# Reading a minibinder interface, change by change

The target is a STAS/SEC14 domain-containing protein from Burkholderiales: MTSLPTDRLCSSDFTEGGFRPHGEFSCWMDGDLLVWESRGPFNVEALQAFSRTRQAAFARWQLDDRPLAAVMHWVGSALMSPEAFALYEQAFEAFIVSRHNYVAVAWVGGPDVEGLDFMRSRFAPVFERHGLAFAVFTDMDSARRWARPRLTEAQQAALPP

The starting design is a 63-residue minibinder: MKSKLRINGEIKTLKELGIDVKDADVEGIWLDDNTKKYYVFIFSYDGKHFILTFSKEIDVEIV

The predicted pose of the binder on its target:
Amino acid sequence: MTSLPTDRLCSSDFTEGGFRPHGEFSCWMDGDLLVWESRGPFNVEALQAFSRTRQAAFARWQLDDRPLAAVMHWVGSALMSPEAFALYEQAFEAFIVSRHNYVAVAWVGGPDVEGLDFMRSRFAPVFERHGLAFAVFTDMDSARRWARPRLTEAQQAALPP
Amino acid sequence: MKSKLRINGEIKTLKELGIDVKDADVEGIWLDDNTKKYYVFIFSYDGKHFILTFSKEIDVEIV
Repeated sequence: MTSLPTDRLCSSDFTEGGFRPHGEFSCWMDGDLLVWESRGPFNVEALQAFSRTRQAAFARWQLDDRPLAAVMHWVGSALMSPEAFALYEQAFEAFIVSRHNYVAVAWVGGPDVEGLDFMRSRFAPVFERHGLAFAVFTDMDSARRWARPRLTEAQQAALPP
Repeated sequence: MKSKLRINGEIKTLKELGIDVKDADVEGIWLDDNTKKYYVFIFSYDGKHFILTFSKEIDVEIV
């Protein structure tokens, strides 16, 4: 298990209601990459908390006004209930509709992550129809090496002539 | 909070399936057509989870 950075946001800080979120999302900045650690399986309440965490991350690190690339590290399980995935998809569609600068998502997970291939098949069409580059890796260094050039290219394209 | 499954026509409580935890709820079923398995998602109010797996030839539904 990796040690999480001190300057991070955790979905456990963004819960509401009485039924407990199952699964947890944490995020931090690794240079200019948004990095998540995600520990499943996930219920609806966890995805509600995820959405609030993402909003807080964008405010805290001022991500709305710049190109975005992310790395998602899955630990233990990537499985979401069908209801949780439906919420994720709905929230992602609302989030991405006005954003043309979210360019790449890398996933990290080994063969021991429960349901990774199954959830990959569910998420890939969501990313693809919005033009995000998407790839899956077994280690963080490979994911970062894949994601950073794509982010750099997008940052250079956004610069004035 | 009522959580039962119908498995090949027979109604089973979560306790009968070996899930004896307080306030457990079934939050859905996925069919993974590639592996020919159902995943049944069960979460308890106090923070436990159970993912039951059934082969596709077994009829499973939430009751």

The site on the target combines loops and helices. The loops supply Gly18 to His22, Pro41 to Asn43, Leu79 to Ser81, Glu114 and Gly115. The helices add Val44, Glu45, Pro82 to Phe85, Phe118, Met119 and Arg122.

All structures and outcomes here come from computation, and none has been measured in an experiment. Each design changes binder residues in the best design so far, called the reference, and is compared with it.

## 1. Ser3 to Thr and Val26 to Ile

The binder's Ser3 sits in a loop and Val26 in strand 3, neither in steady contact with the target. Claim: changing both makes a better binder. Agree or disagree?

Prediction: Agree, it binds better, and this design becomes the reference. Neither new residue makes steady contact, so the interface offers no explanation, and the credit cannot be divided between the changes.

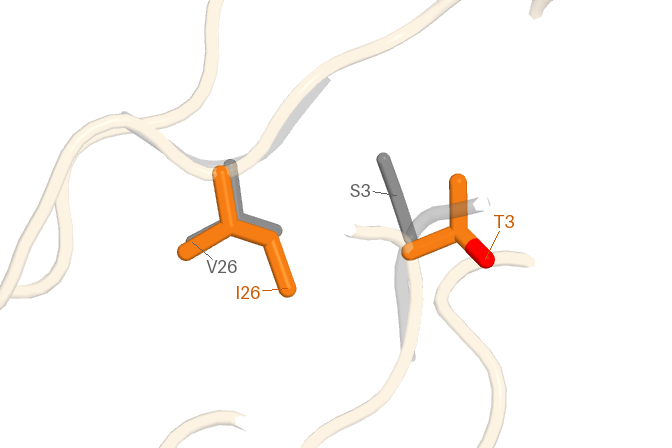
Ser3 to Thr and Val26 to Ile, with old side chains gray and new ones orange; target residues, blue in these close-ups, are too distant to appear here. Throughout, dashed lines are the polar contacts of just the one model drawn; the text counts only contacts that most of the models share.

## 2. Leu31 to Asp and Asp32 to Asn

In strand 3, Leu31 hydrogen-bonds through its backbone to the target's Arg122, while Asp32 rests against the target's Phe118. Would this pair of changes be worth keeping?

Prediction: No, binding declines sharply. The design has no reliable bound arrangement. Replacing a hydrophobic residue with a charged one may unsettle the strand, but either change could be responsible.

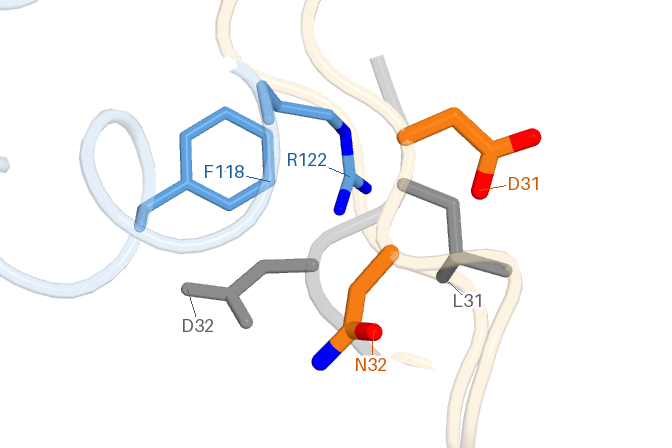
Leu31 to Asp and Asp32 to Asn, laid onto the earlier pose beside target Phe118 and Arg122.

## 3. Asn34 to Lys

Asn34 is a loop residue with no lasting target contact. If it becomes Lys, which way does binding move?

Prediction: Probably nowhere, and the reference stays. Lys34 finds no steady partner either, so its positive charge presumably faces solvent.

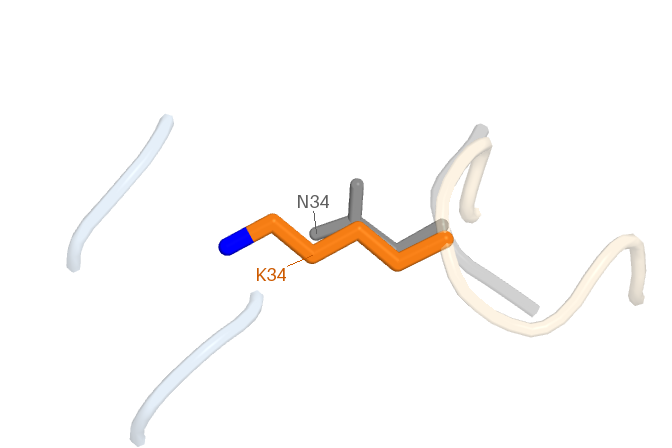
Asn34 to Lys, with no target residue near enough to draw.

## 4. Glu10 to Lys

Glu10, in strand 2, does not engage the target. Claim: reversing its charge improves on the reference. Agree or disagree?

Prediction: Disagree; binding is about equal, and Glu10 stays. Lys10 also remains out of contact, which suggests that charge matters little here.

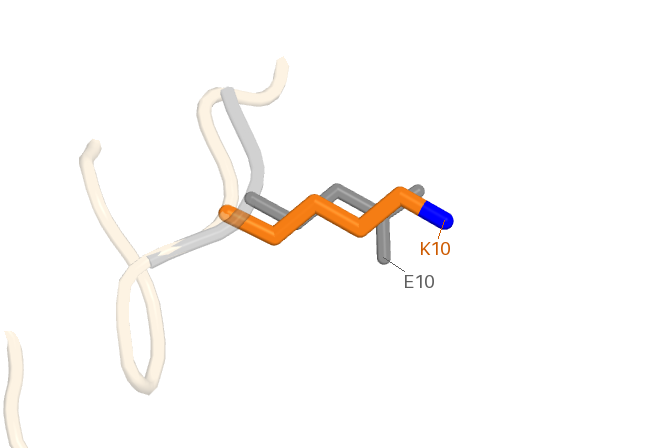
Glu10 to Lys, with no target residue in range.

## 5. Leu31 to Gly

Leu31 meets the target through its backbone hydrogen bond to Arg122. Would swapping in Gly be worthwhile?

Prediction: No, binding falls steeply. The binder no longer settles convincingly on the target. Gly could in principle make the same bond, so the Leu side chain probably helps hold the strand in shape.

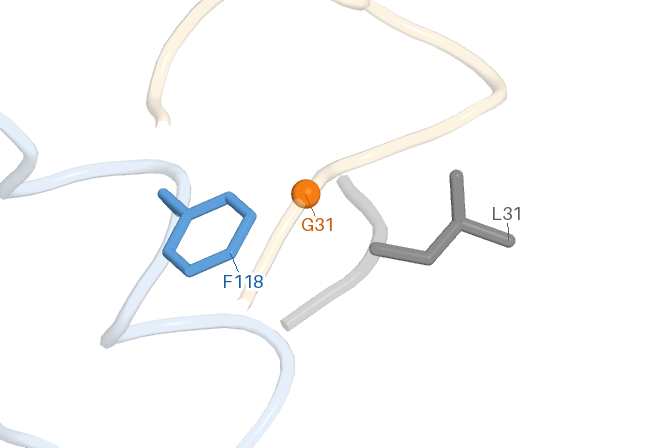
Leu31 to Gly, shown with target Phe118.

## 6. Glu27 to Asp

Glu27, in strand 3, touches the target's Asn43, Val44, Ser81 and Glu83. It hydrogen-bonds to Ser81 and the Val44 backbone, despite the like charge of target Glu45 nearby. Where does binding go with Asp?

Prediction: Downward, most likely, so Glu27 stays. Asp27 keeps the Ser81 bond but loses Asn43 and Val44, and its charge lies near Glu83. One methylene shorter, it apparently cannot bridge both sides of this patch.

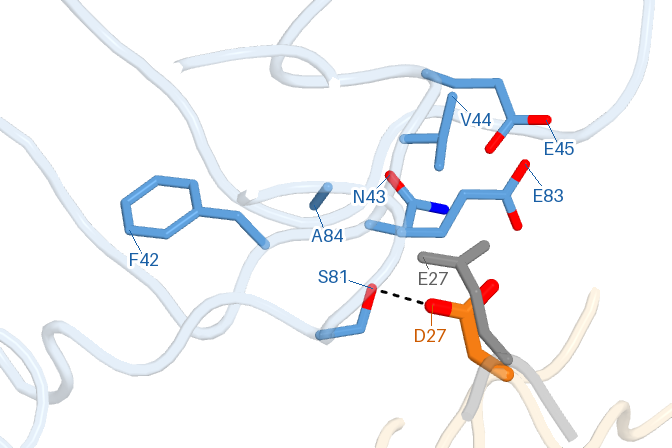
Glu27 to Asp among target residues including Asn43, Val44, Glu45, Ser81 and Glu83.

## 7. Tyr39 to Val and Ser44 to Tyr

Both binder residues lie in strand 4. Tyr39 leans on the target's Phe118, and Ser44 makes a backbone hydrogen bond to the target's His22. Claim: this variant beats the reference. Agree or disagree?

Prediction: Disagree; it binds far worse and is dropped. No dependable pose emerges. Losing an aromatic contact at 39 and adding bulk at 44 are both plausible causes, and this design cannot separate them.

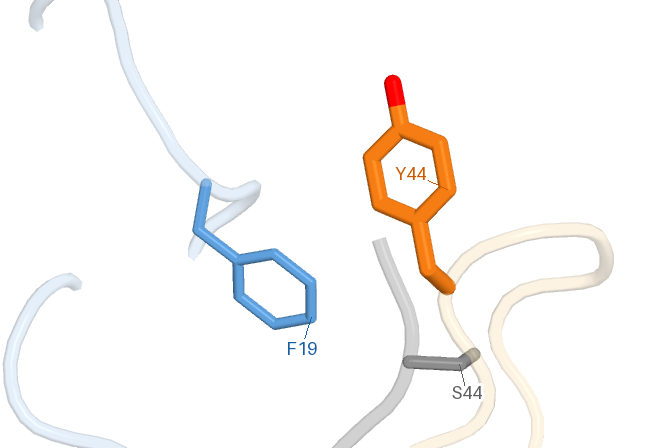
Ser44 to Tyr, shown with target Phe19.

## 8. Glu27 to His

Glu27 links the target's Ser81 and Val44 backbone through hydrogen bonds, with acidic target residues close by. Would His be worth adopting?

Prediction: No, binding declines. His27 gives up those bonds and touches target Phe19 instead. Fresh contacts, from binder Phe43 to target Pro41 and binder Ile51 to target Leu79, do not compensate. As with Asp, the likely loss is Glu's ability to reach both partners.

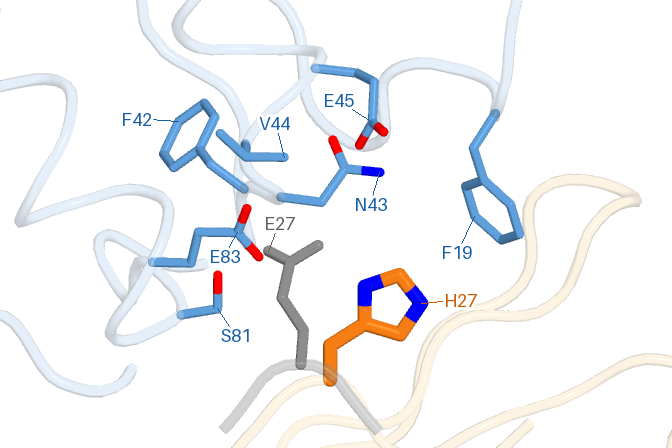
Glu27 to His, with target residues including Phe19, Asn43, Val44, Glu45 and Ser81.

## 9. Asp32 to Gly

Asp32 lies against the target's Phe118. If Gly takes its place, which way does binding move?

Prediction: Steeply downward, so Asp32 stays. The complex has no well-defined arrangement. Gly removes the side chain and adds flexibility, either of which might weaken this end of strand 3.

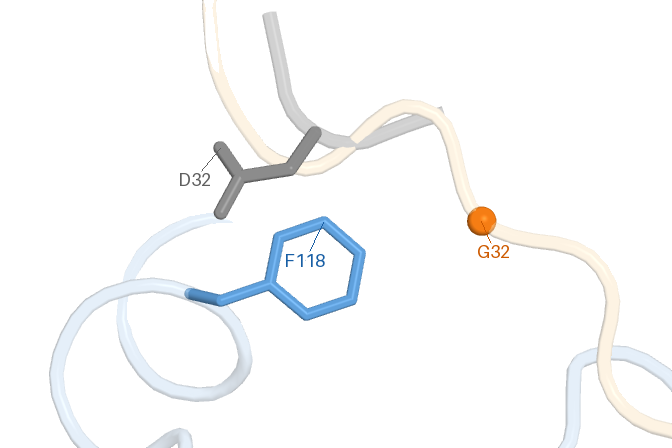
Asp32 to Gly, laid onto the earlier pose beside target Phe118.

## 10. Phe43 to Arg

The binder's Phe43, in strand 4, nestles among the target's Phe19, His22, Phe42 and Asn43. Claim: Arg makes a better binder. Agree or disagree?

Prediction: Disagree; it binds worse and is set aside. Arg43 retains only Phe19. Binder Ile51 gains target Leu79, but binder Leu31 and Tyr39 lose their hold on target Arg122 and Phe118. A flexible, charged chain seems a poor substitute for a flat ring in this largely aromatic pocket.

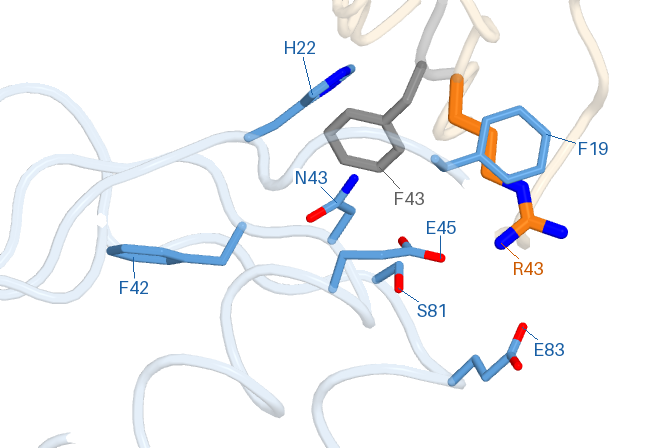
Phe43 to Arg, with target residues including Phe19, His22, Phe42 and Asn43.

## 11. Phe41 to Leu and Ile51 to Val

Phe41, in strand 4, covers the target's Leu79, Met80, Ser81 and Pro82. Ile51, in strand 5, touches the target's Pro41. Would these smaller side chains be worth keeping?

Prediction: No, binding weakens. Leu41 holds only Leu79 and Met80, and binder Glu27 loses target Asn43 and Val44. Val51 adds target Leu79 and Glu114, and binder Phe43 picks up Pro41. The smaller pair may let the sheet shift, though neither change can be blamed alone.

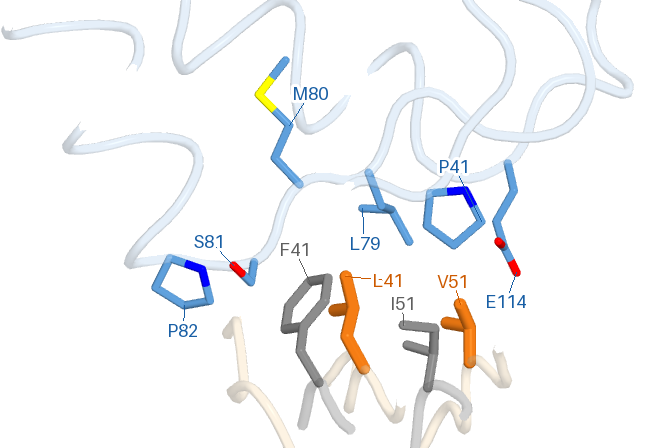
Phe41 to Leu and Ile51 to Val, with target Pro41, Leu79 to Pro82, and Glu114.

## 12. Leu31 to Met

Leu31 supplies the backbone bond to the target's Arg122. With Met there, where does binding go?

Prediction: Probably nowhere, and Leu31 stays. Met31 preserves the bond. Set beside the Gly result, this suggests that a sizeable hydrophobic side chain supports the strand, while its exact shape matters less.

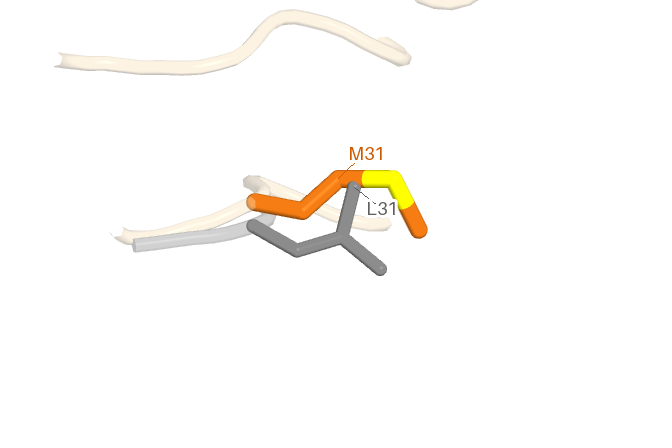
Leu31 to Met, with no target residue close enough to show.

## 13. Ile29 to Lys and Tyr45 to Lys

Ile29, in strand 3, just grazes the target's Pro82. Tyr45, in a loop, rests on the target's Gly18 and Phe19. Claim: two lysines improve the binder. Agree or disagree?

Prediction: Disagree; it binds far worse, and both are discarded. Lys29 still skims Pro82, and Lys45 only brushes target Arg20. Binder Ile51 gains target Leu79, but binder Trp30 loses target Ser81 and the Leu31 bond to Arg122 disappears. Strand 3 may have moved, though this design cannot say which lysine is responsible.

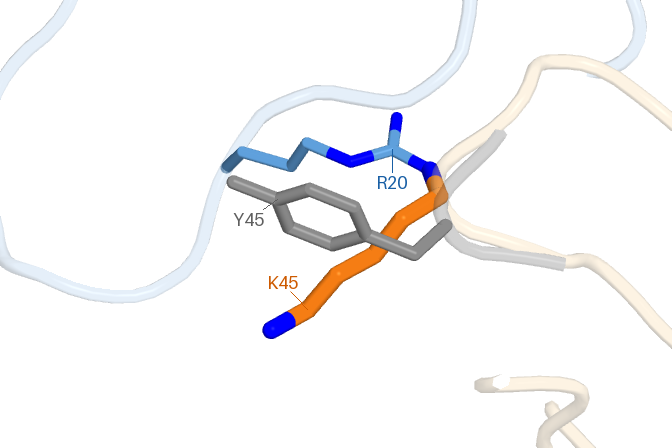
Tyr45 to Lys near target Arg20, with the old binder laid onto the new pose.

## 14. Trp30 to Tyr

Trp30, in strand 3, spreads across the target's Ser81, Pro82, Phe85, Phe118 and Arg122. Would Tyr be worth adopting?

Prediction: No, binding drops heavily. The binder finds no convincing placement. Tyr is aromatic too, but its single ring probably cannot fill the broad, mostly hydrophobic hollow that suits the indole.

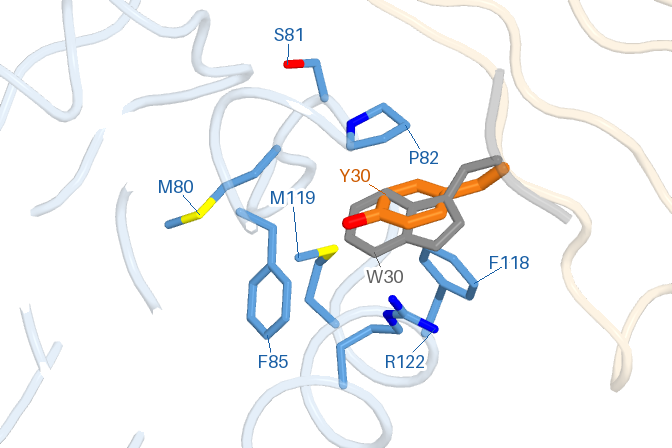
Trp30 to Tyr, with target residues including Pro82, Phe85, Phe118, Met119 and Arg122.

## 15. Ser44 to Leu

The binder's Ser44 hydrogen-bonds through its backbone to the target's His22. If it becomes Leu, which way does binding move?

Prediction: Far downward, so Ser44 stays. Leu44 keeps the bond, so the contacts do not explain the loss. Together with the earlier design containing Tyr44, this hints that bulk fits poorly beside the neighboring loop.

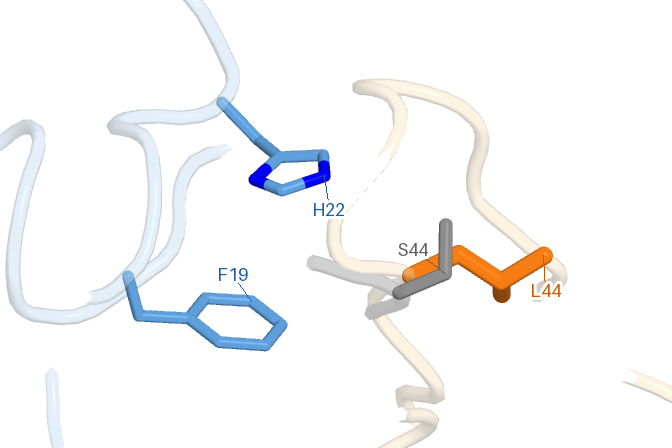
Ser44 to Leu, shown with target Phe19 and His22.

## 16. Thr35 to Glu

Thr35 occupies a loop and has no steady target partner. Claim: Glu here makes a better binder. Agree or disagree?

Prediction: Agree, it binds better, and Glu35 joins the reference. It makes no steady contact either. An effect on loop shape or overall charge is possible, but the interface does not reveal the cause.

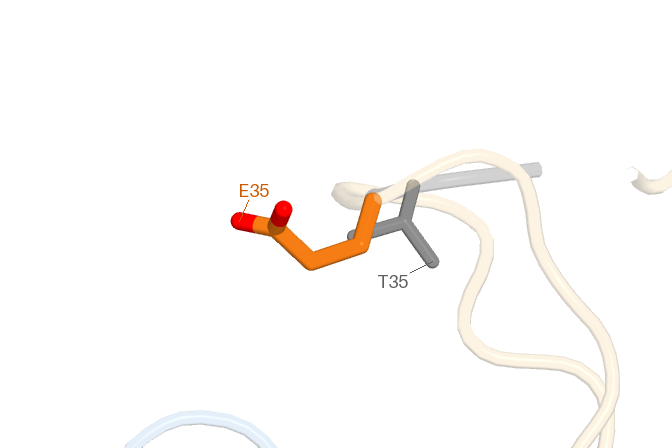
Thr35 to Glu, with no target residue within drawing distance.

## 17. Tyr45 to Lys

In this reference, Tyr45 lies against the target's Gly18 and Phe19 and hydrogen-bonds to the Gly18 backbone. Would Lys alone be worth keeping?

Prediction: Not especially; binding barely changes, and Tyr45 stays. Lys45 loses Gly18 but still touches Phe19, perhaps through its hydrocarbon stem. The large loss in design 13 therefore probably involves Lys29, alone or in combination, although the reference has since changed.

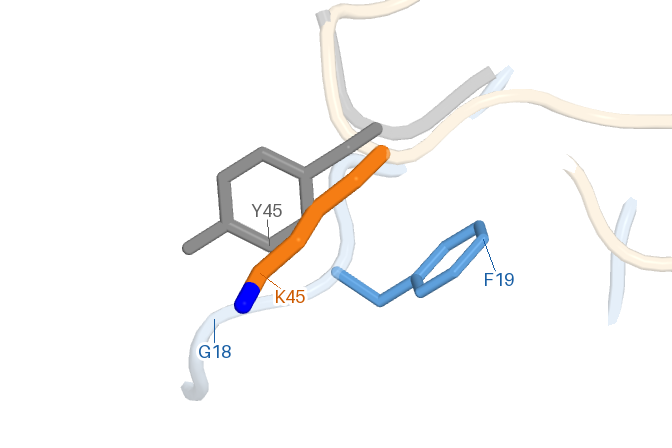
Tyr45 to Lys beside target Gly18 and Phe19.

## 18. His49 to Gly

His49, in strand 5, sits against the target's Pro41. If it becomes Gly, where does binding go?

Prediction: Strongly upward, and this design becomes the reference. Gly49 forms a backbone hydrogen bond to target His22. Binder Ser44 and Lys48 lose their backbone bonds to His22, and Tyr45 loses its bond to Gly18. Removing the side chain may let this turn settle more comfortably against the target loop.

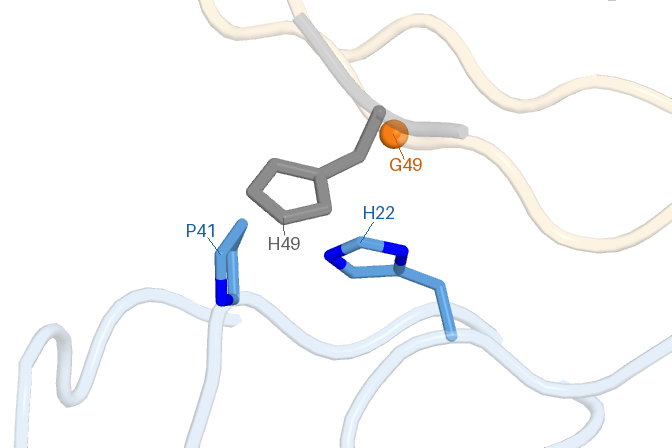
His49 to Gly, shown with target His22 and Pro41.

## What this target wants

The best design carries Ser3 to Thr, Val26 to Ile, Thr35 to Glu and His49 to Gly. It is predicted to bind far better than the starting design, with a confidently modelled interface.

Its sequence is: MKTKLRINGEIKTLKELGIDVKDADIEGIWLDDNEKKYYVFIFSYDGKGFILTFSKEIDVEIV

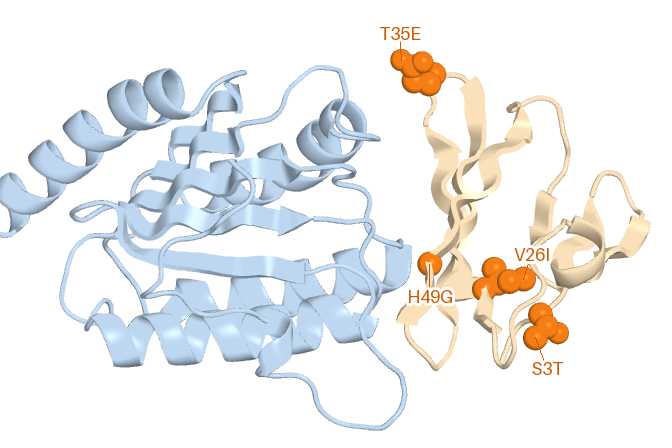
The final complex, with the target pale blue, the binder pale orange and the side chains that differ from the start as orange spheres.

The predictions favor large aromatic side chains on binder strands 3 and 4. Trp30 fills the hollow formed by target Pro82, Phe85, Phe118, Met119 and Arg122, and binder Phe43 fits against target His22, Phe42 and Asn43. Binder Tyr39, Phe41 and Ile51 gather around target Leu79, though each was changed only as part of a pair.

Among the polar contacts, the predictions favor Glu at binder position 27, long enough to bond with both target Ser81 and the Val44 backbone. They also favor Leu or Met at 31, whose backbone meets target Arg122, and keeping Asp32 beside target Phe118.

Near target His22, small binder residues fare best: Ser at 44 and Gly at 49. In the final model, the backbones of binder Gly47 and Gly49 both bond to His22. Binder Tyr45 makes a backbone bond with target Arg20, though its ring appeared replaceable when tested.

The predictions argue against Gly at binder positions 31 or 32, Tyr at 30, Asp or His at 27, Arg at 43, bulk at 44 and, less certainly, Lys at 29.